# Designing a minibinder for a Paraoerskovia marina protein

A tryptophan on a target helix, followed closely by an arginine and several hydrophobic residues, is the landmark of this site. The target is a pyridoxamine 5'-phosphate oxidase N-terminal domain-containing protein from Paraoerskovia marina, and the binder has 74 residues and three helices. All structures and effects on binding here are computed, and none has been tested by experiment.

Target sequence, possibly a single domain: MTSQNTDLRDESFLALTTFRRSGEGVATPVWAARDPQVDGALVVVTDLHSGKVKRLRNNPTITLQPCDARGNVRGETVTGTAVVLDGTTPADEATRKAAHAALRKKYGWQARALDLASKFRRKQERTYLRLTLDDGQDATA

Starting binder: DFSEEEKERYQRLMMEILDDAEEEMKKTSDKSIEAFIEIFLRVLRRKVGPGNQRDYRVLRSKFLTFMDWVLHNL

Structure prediction before any mutation:
């Protein structure tokens, strides 16, 4: 009972599980920040060409658990869905810019270092995910 | 545990070092992530230097730990 008020949305790392067509889950540690545009949602930065993006295009179902930086999970699993924010309109670009800003605010110098590391790795294409959780905090009313 | 003032100071130092490292990368032909790490560590040594070995060790550890995570997970 001592961890009862821990909010998943305040965790530094979350294990994001996406699912293969077979139903097999693949868990990866991710950064997540509160979505500035959708109350209760999270935004996650990822590689546009990653396996998790491919899996999410087929099956948007996810689970999340708190974890450490290495992906060692703790706590209870929360289910939800994820949308890949890869649209091409100016509004879609503004959405990604807002997600980037939210992650920069939460992760500070680490987000800056990641920006630079990505620039020097070349050929990475970023995108963002919007995660909607099945814990009743979604503000879609 | 670091005070909120210390956390803010370390945040500012890291941002300054990263900005300086980016500028130095513009001056080199080697644009690899390994070159970026080496340049960061050189700027950190110069900016924090022998005058503050505690800050140097803390910031070096934080940076290298994070870059190891980046290389393993991204």
């Amino acid at each position: 009972m001592t961890s009862q008020n821990t909010d998943l949305r305040d965790e530094s790392f979350l294990a994001l599980t996406t699912f293969r067509r077979s139903g097999e889950g693949v868990a990866t540690p991710v950064w997540a920040a509160r979505d500035p545009q959708v109350d209760g949602a999270l935004v996650v930065v990822t590689d546009l060409h990653s396996g998790k993006v491919k899996r999410l295009r087929n099956n948007p179902t996810i689970t999340l658990q708190p974890c450490d930086a290495r992906g060692n999970v703790r706590g209870e699993t929360v289910t939800g869905t994820a949308v890949v924010l890869d649209g091409t309109t100016p509004a879609d670009e503004a959405t990604r810019k807002a997600a980037h800003a939210a992650l920069r605010k939460k992760y500070g110098w680490q987000a800056r270092a990641l920006d630079l590391a990505s620039k020097f790795r070349r050929k990475q294409e970023r995108t963002y995910l919007r995660l909607t959780l099945d814990d009743g905090q979604d503000a879609t009313a | 545990d670091f005070s909120e003032e210390e956390k803010e100071r370390y945040q500012r130092l890291m941002m300054e070092i990263l900005d300086d490292a980016e500028e130095e990368m513009k001056k080199t032909s080697d644009k690899s992530i390994e070159a970026f790490i080496e340049i960061f560590l050189r700027v950190l040594r110069r900016k924090v230097g022998p005058g503050n070995q505690r800050d140097y060790r803390v910031l070096r550890s934080k940076f290298l730990t994070f870059m190891d995570w980046v290389l393993h997970n991204l």

The binder's first helix runs along target W109, R112 and L116. Its second meets target A117 and F120, and its third reaches from target W109 toward F13 and W31. Each round mutates the incumbent, the best design so far.

1. Does K62M undermine what the incumbent does well? No, it is predicted to keep pace, and the starting design stays. Lysine and methionine at this third-helix position both lie against target W109. Each offers a long, flexible chain, which suggests that the ring has little need of the lysine's charge.

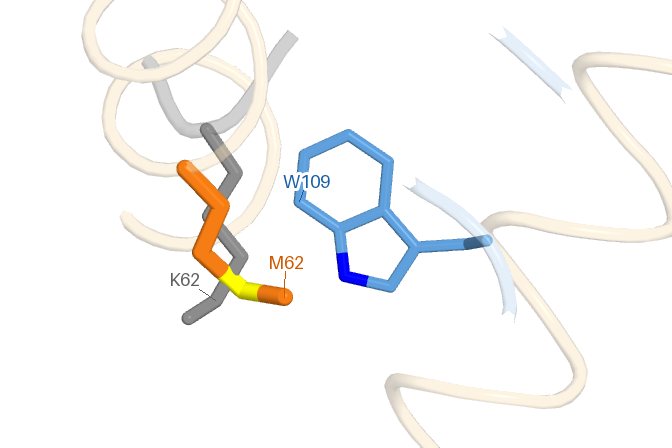
K62M beside target W109, with the old side chain in gray, the new one in orange and the target in blue. Throughout, dashed lines are the polar contacts of just the one model drawn; only those that persist from model to model count as bonds in the text.

2. What do M15F and F63H do to affinity? Nothing meaningful in the prediction, so neither is kept. On the first helix, F15 retains the methionine's contacts with target W109 and R112 and adds G108, though binder Q11 loses its hydrogen bond to the W109 backbone. Position 63, on the third helix, only grazes W109 with either ring.

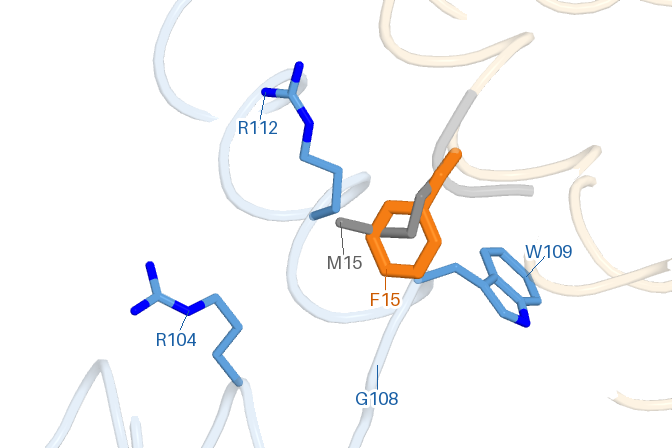
M15F with target R104, G108, W109 and R112.

3. Is the Q11W variant a stronger or weaker binder than the incumbent? Weaker, by prediction, and it is dropped. The first-helix glutamine rests against target G108 and W109 and hydrogen-bonds to the W109 backbone. Tryptophan loses that bond and hardly reaches either residue, so a slender polar side chain seems to fit better than a bulky ring.

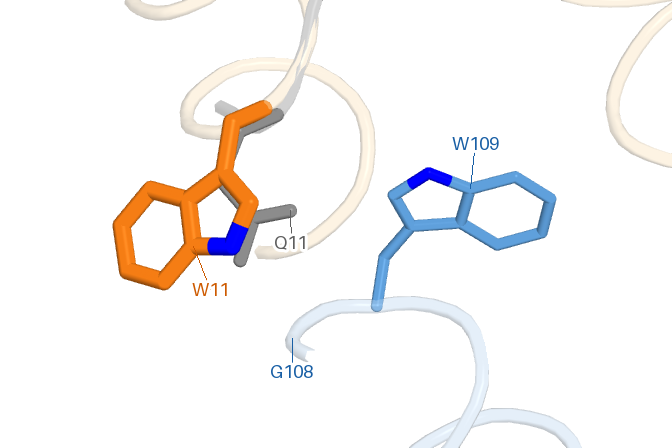
Q11W with target G108 and W109.

4. Are M15N and N73F tolerated without loss of affinity? Yes, predicted affinity even improves, and this becomes the incumbent. N15 trades methionine's nonpolar contacts for hydrogen bonds with target R112. At the end of the third helix, where asparagine only brushed target P29, F73 covers T28 and P29 and forms a backbone hydrogen bond with target K52. Binder L74 also gains contacts with target V45 and T46. Either mutation could account for the gain.

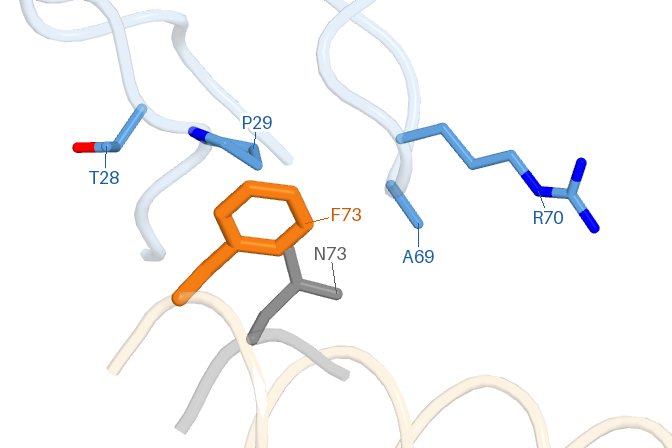
N73F with target T28, P29, A69 and R70.

5. Can W69I be regarded as beneficial? No, it is predicted to be detrimental and is discarded. In the incumbent, this third-helix tryptophan spans target F13, P29, V30 and W31 and hydrogen-bonds to the P29 backbone. Isoleucine reaches only target F13 and A69, and binder N15 loses its bonds to target R112. The patch probably favors a broad ring that can also donate a hydrogen bond.

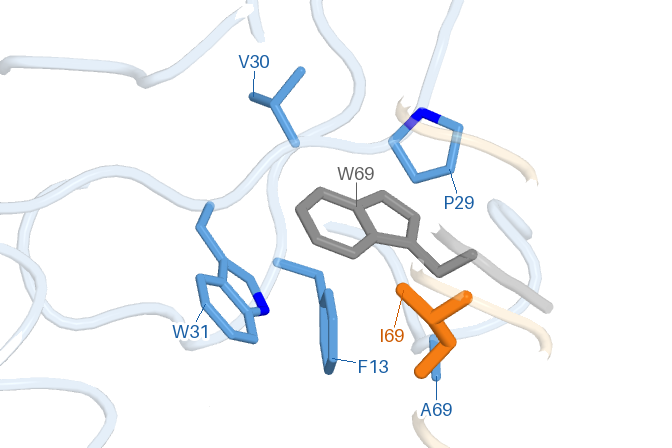
W69I with target F13, P29, V30, W31 and A69.

6. Would Q11W with L18Q be a step backward? Yes, predicted binding worsens sharply, and the incumbent stays. W11 again forfeits the bond to the target W109 backbone. On the first helix, L18 nestles against target W109, R112 and A113. Glutamine adds backbone-directed hydrogen bonds but gives up the packing against W109. The drop exceeds that of Q11W alone on the earlier design, hinting that a polar group suits this greasy spot poorly.

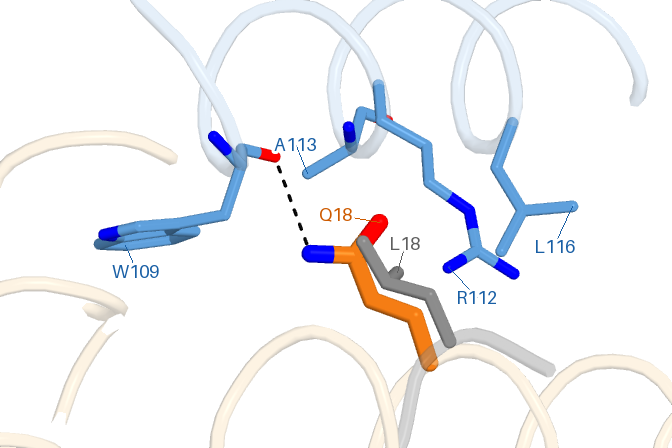
L18Q with target W109, R112, A113 and L116.

7. Do L18M and T65V undermine the incumbent's hold on the target? Yes, the prediction is weaker, and both are set aside. M18 keeps target R112 and A113 but loses W109, while third-helix position 65 gives up its faint contact with target A69. The salt bridge from binder E22 to target K119 also disappears. Leucine's branched shape may matter, although T65V could share the blame.

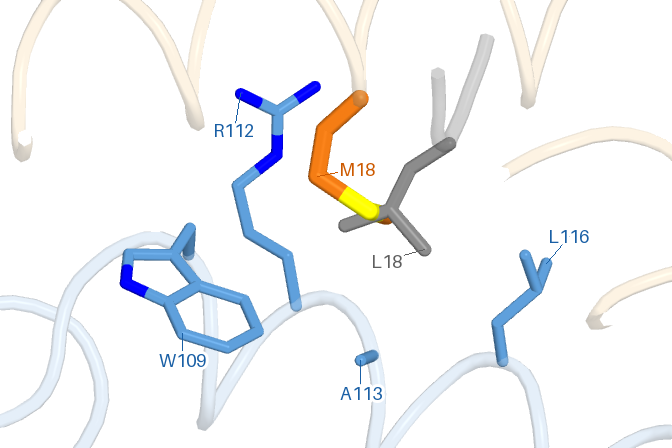
L18M with target W109, R112, A113 and L116.

8. What does M14G do to affinity? It raises it in the model, giving a new incumbent. The first-helix methionine lay against target W109, which glycine scarcely contacts. However, binder F40 now meets that ring, and binder K62 gains a backbone hydrogen bond with target Q110. Glycine usually destabilizes helices, but here the vacated space may let W109 settle deeper among them.

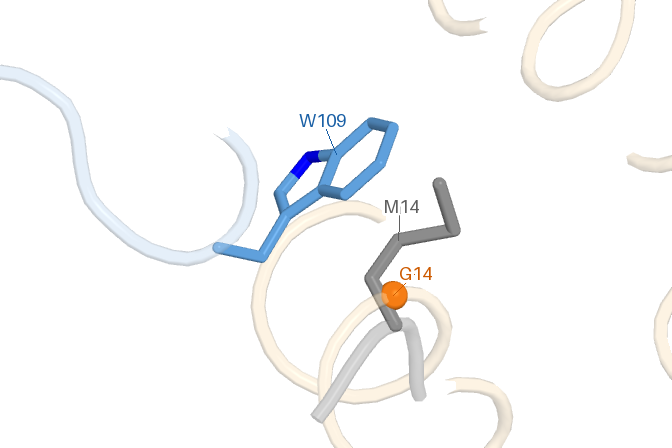
M14G beside target W109.

9. Is the variant with G14D and L71I stronger or weaker than the incumbent? It is predicted to be much weaker and is rejected. D14 touches and hydrogen-bonds to target W109, but the bonds from binder Q11 to W109 and binder K62 to Q110 vanish. Third-helix position 71 loses only a glancing contact with target R121. Refilling the space with a charged group plausibly costs more than the new bond returns, though G14D is not tested alone.

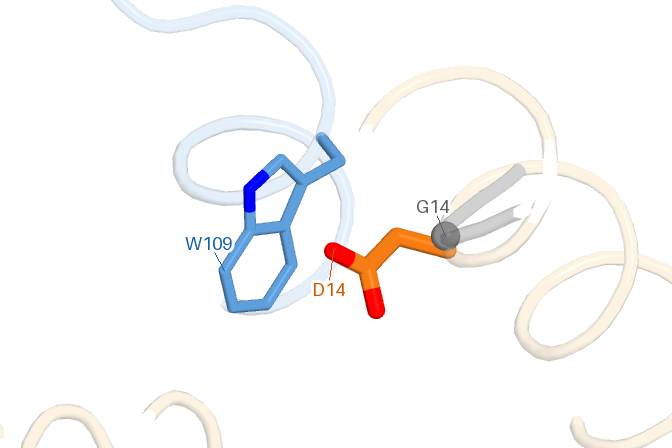
G14D beside target W109.

10. Are N15V and F73V tolerated without loss of affinity? No, much predicted affinity is lost, so N15 and F73 remain. V15 has no polar side chain for target R112, and the hydrogen bonds there disappear. V73 keeps target P29 and the backbone bond with K52 but no longer reaches T28. Both regions lose contacts, so the cost cannot be assigned to one.

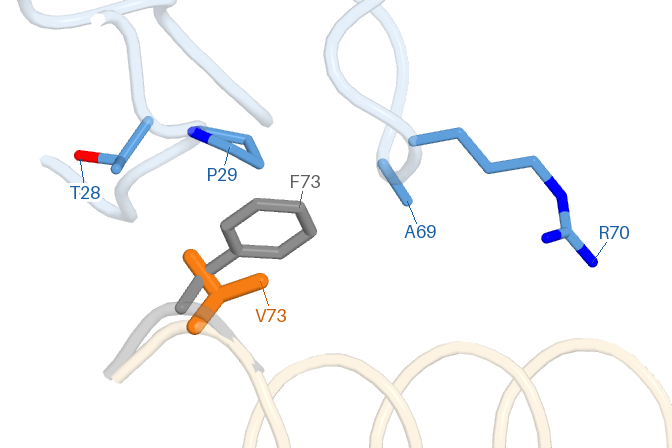
F73V with target T28, P29, A69 and R70.

11. Can F40K with F66W be regarded as beneficial? No, the pair is predicted to be highly detrimental and is dropped. On the second helix, K40 loses phenylalanine's packing against target W109. On the third, W66 keeps target W31, Q110, A113 and L114, adding A117 and a hydrogen bond to the Q110 backbone. Binder F63 also leaves W109. A charge in this hydrophobic cluster, crowding by the larger ring, or both may outweigh the additions.

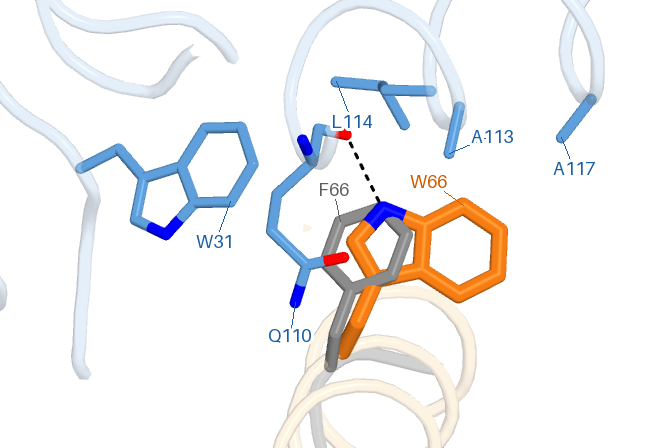
F66W with target W31, Q110, A113, L114 and A117.

12. Would D19W with F73L be a step backward? Yes, a long one in predicted binding, and the incumbent stands. Tryptophan removes the salt bridge from first-helix D19 to target R112, and binder E22 loses its own bridge to that arginine. L73 holds target P29 but loses T28 and the bond with K52. Lost charge pairing and lost aromatic coverage are both plausible causes.

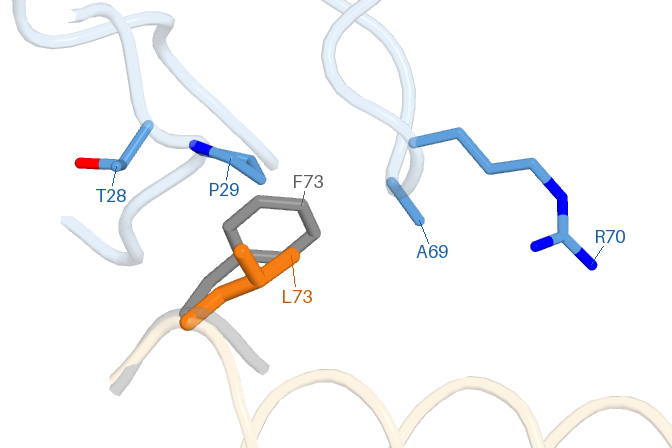
F73L with target T28, P29, A69 and R70.

13. Do S32I and L74D undermine what the incumbent does well? Yes, severely in the prediction, and neither is kept. The model cannot place this variant reliably, so its contacts are unknown. In the incumbent, loop residue S32 only skims target F120, whereas terminal L74 rests on target V45 and T46 and makes backbone hydrogen bonds with T46, D47 and K52. An aspartate would lose hydrophobic contact and might repel target D47, but that is conjecture.

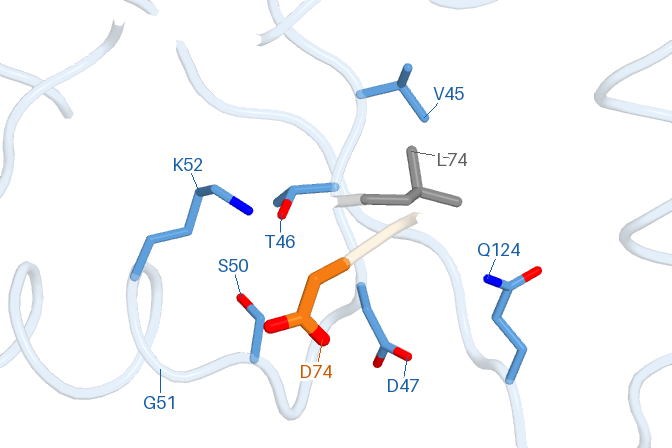
L74D with target V45, T46, D47, K52 and Q124.

14. What do K31R and L71K do to affinity? Predicted affinity holds steady, as does the incumbent. In the binder's loop, K31 leans on target F120, while arginine only brushes K119 and F120. K71 loses leucine's marginal contact with target R121. These contacts seem peripheral enough to spare.

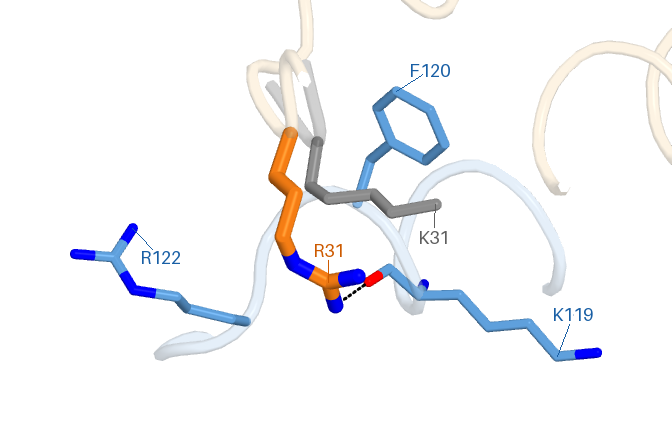
K31R with target K119, F120 and R122.

15. Is the variant with G14M and L18Y stronger or weaker than the incumbent? Far weaker by prediction, and it is discarded. No trustworthy bound arrangement emerges, so new contacts cannot be read. M14 restores a side chain whose removal helped, and Y18 enlarges a residue already touching target W109, R112 and A113. Crowding around W109 is a reasonable guess.

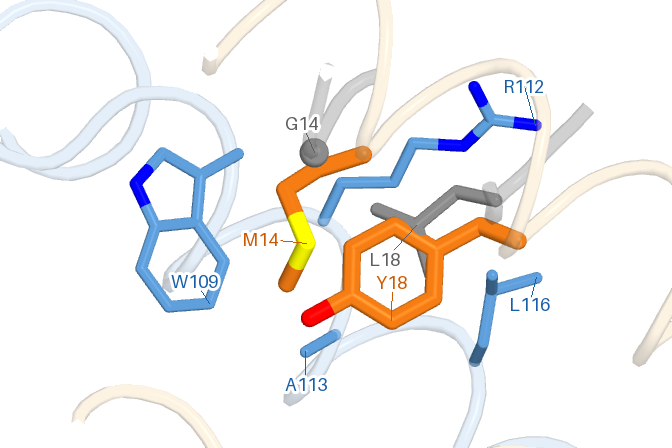
L18Y and G14M with target W109, R112, A113 and L116.

16. Are Q11E and F66V tolerated without loss of affinity? Yes, and predicted affinity improves, making this the incumbent. E11 preserves the hydrogen bond to the target W109 backbone and regains packing against G108 and W109. V66 keeps target W31 and Q110 but releases A113 and L114, while binder K62 moves against W109 and Q110. The smaller residue may let the third helix sit closer, though neither mutation can be credited alone.

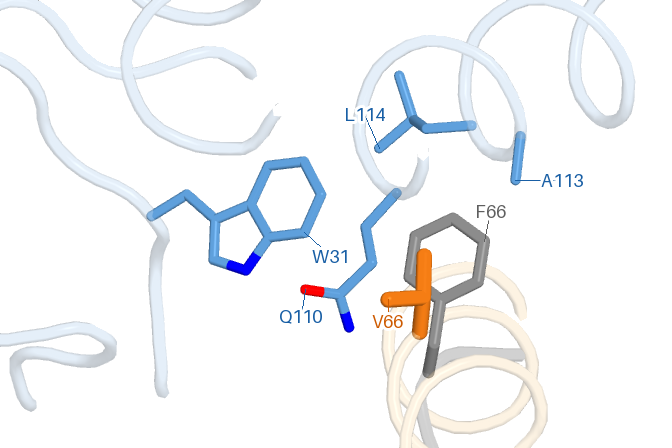
F66V with target W31, Q110, A113 and L114.

17. Can E22Y with F73W be regarded as beneficial? No, the pair is predicted to be inconsequential and is not adopted. On the first helix, Y22 keeps target L116 and trades the R112 salt bridge for contact with F120. W73 reproduces phenylalanine's contacts with target T28, P29 and K52, suggesting that either large ring can serve.

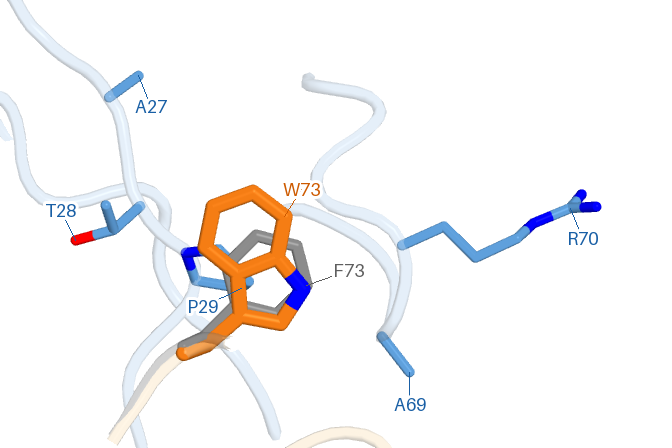
F73W with target T28, P29, A69 and R70.

18. Would Y10N with D19N be a step backward? No, in the prediction it is more like standing still, and the incumbent remains. First-helix position 10 stays at the fringe of target W109. N19 replaces the salt bridge to target R112 with a hydrogen bond, so a neutral polar partner appears sufficient while binder E22 supplies a nearby charge.

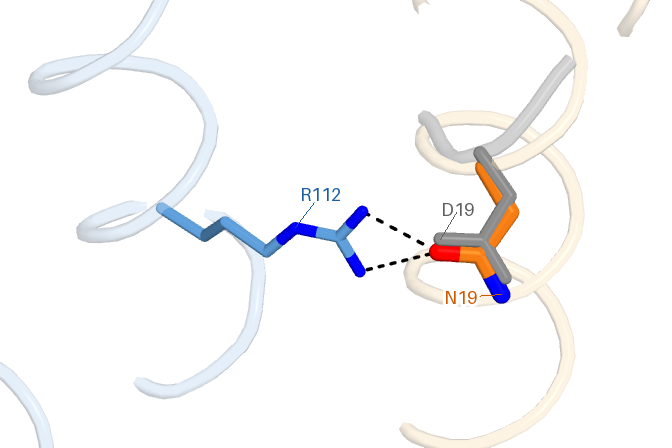
D19N beside target R112.

19. Does I33V undermine the incumbent's grip? No, it is predicted to keep pace, and I33 stays. This second-helix residue touches target A117 in both forms. Valine loses a bond between its backbone and that of target F120 but gains contact with R121, apparently an even exchange.

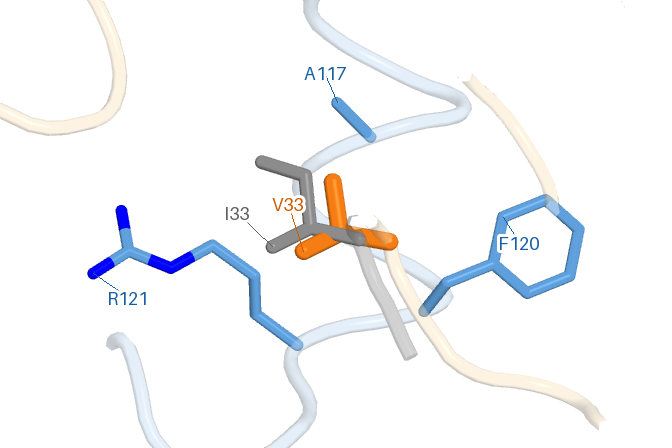
I33V with target A117, F120 and R121.

The best design comes from round 16 and carries Q11E, M14G, M15N, F66V and N73F. It is predicted to bind far better than the start, with a confidently modeled interface.

Final binder: DFSEEEKERYERLGNEILDDAEEEMKKTSDKSIEAFIEIFLRVLRRKVGPGNQRDYRVLRSKFLTVMDWVLHFL

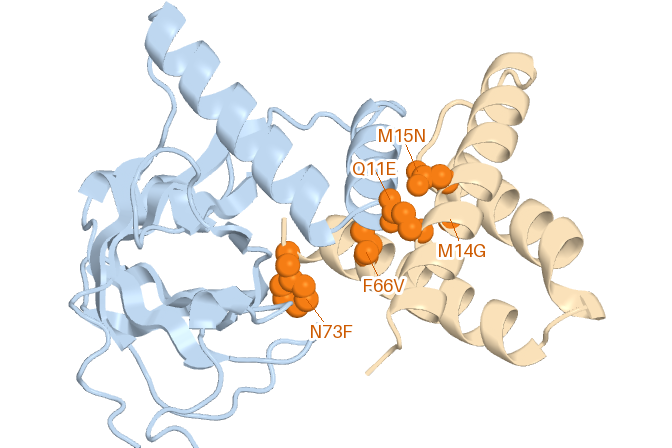
The final complex, with the target in pale blue, the binder in pale orange and the side chains that differ from the start as orange spheres.

What does this target want from a binder? The predictions favor a roomy hydrophobic cradle for target W109, lined by binder L18, F40, L59 and F63, with glycine leaving space at 14. They favor glutamine or glutamate at 11 for the W109 backbone, and polar partners for target R112, supplied by binder N15, D19 and E22. Binder M25, I33 and F36 give hydrophobic cover around target L116, A117 and F120.

At the other end, the predictions favor binder W69 across target F13 and P29 to W31, a large aromatic at 73 over target T28 and P29, and binder L74 against target V45 and T46. Valine at 66 fares well in combination with E11.

The clearest things to avoid are tryptophan at 11 and shrinking W69 to isoleucine. Paired mutations also warn, less conclusively, against refilling 14, replacing L18, putting a charge at 40 or 74, enlarging 66, using a smaller aliphatic residue at 73, and stripping polar partners from target R112.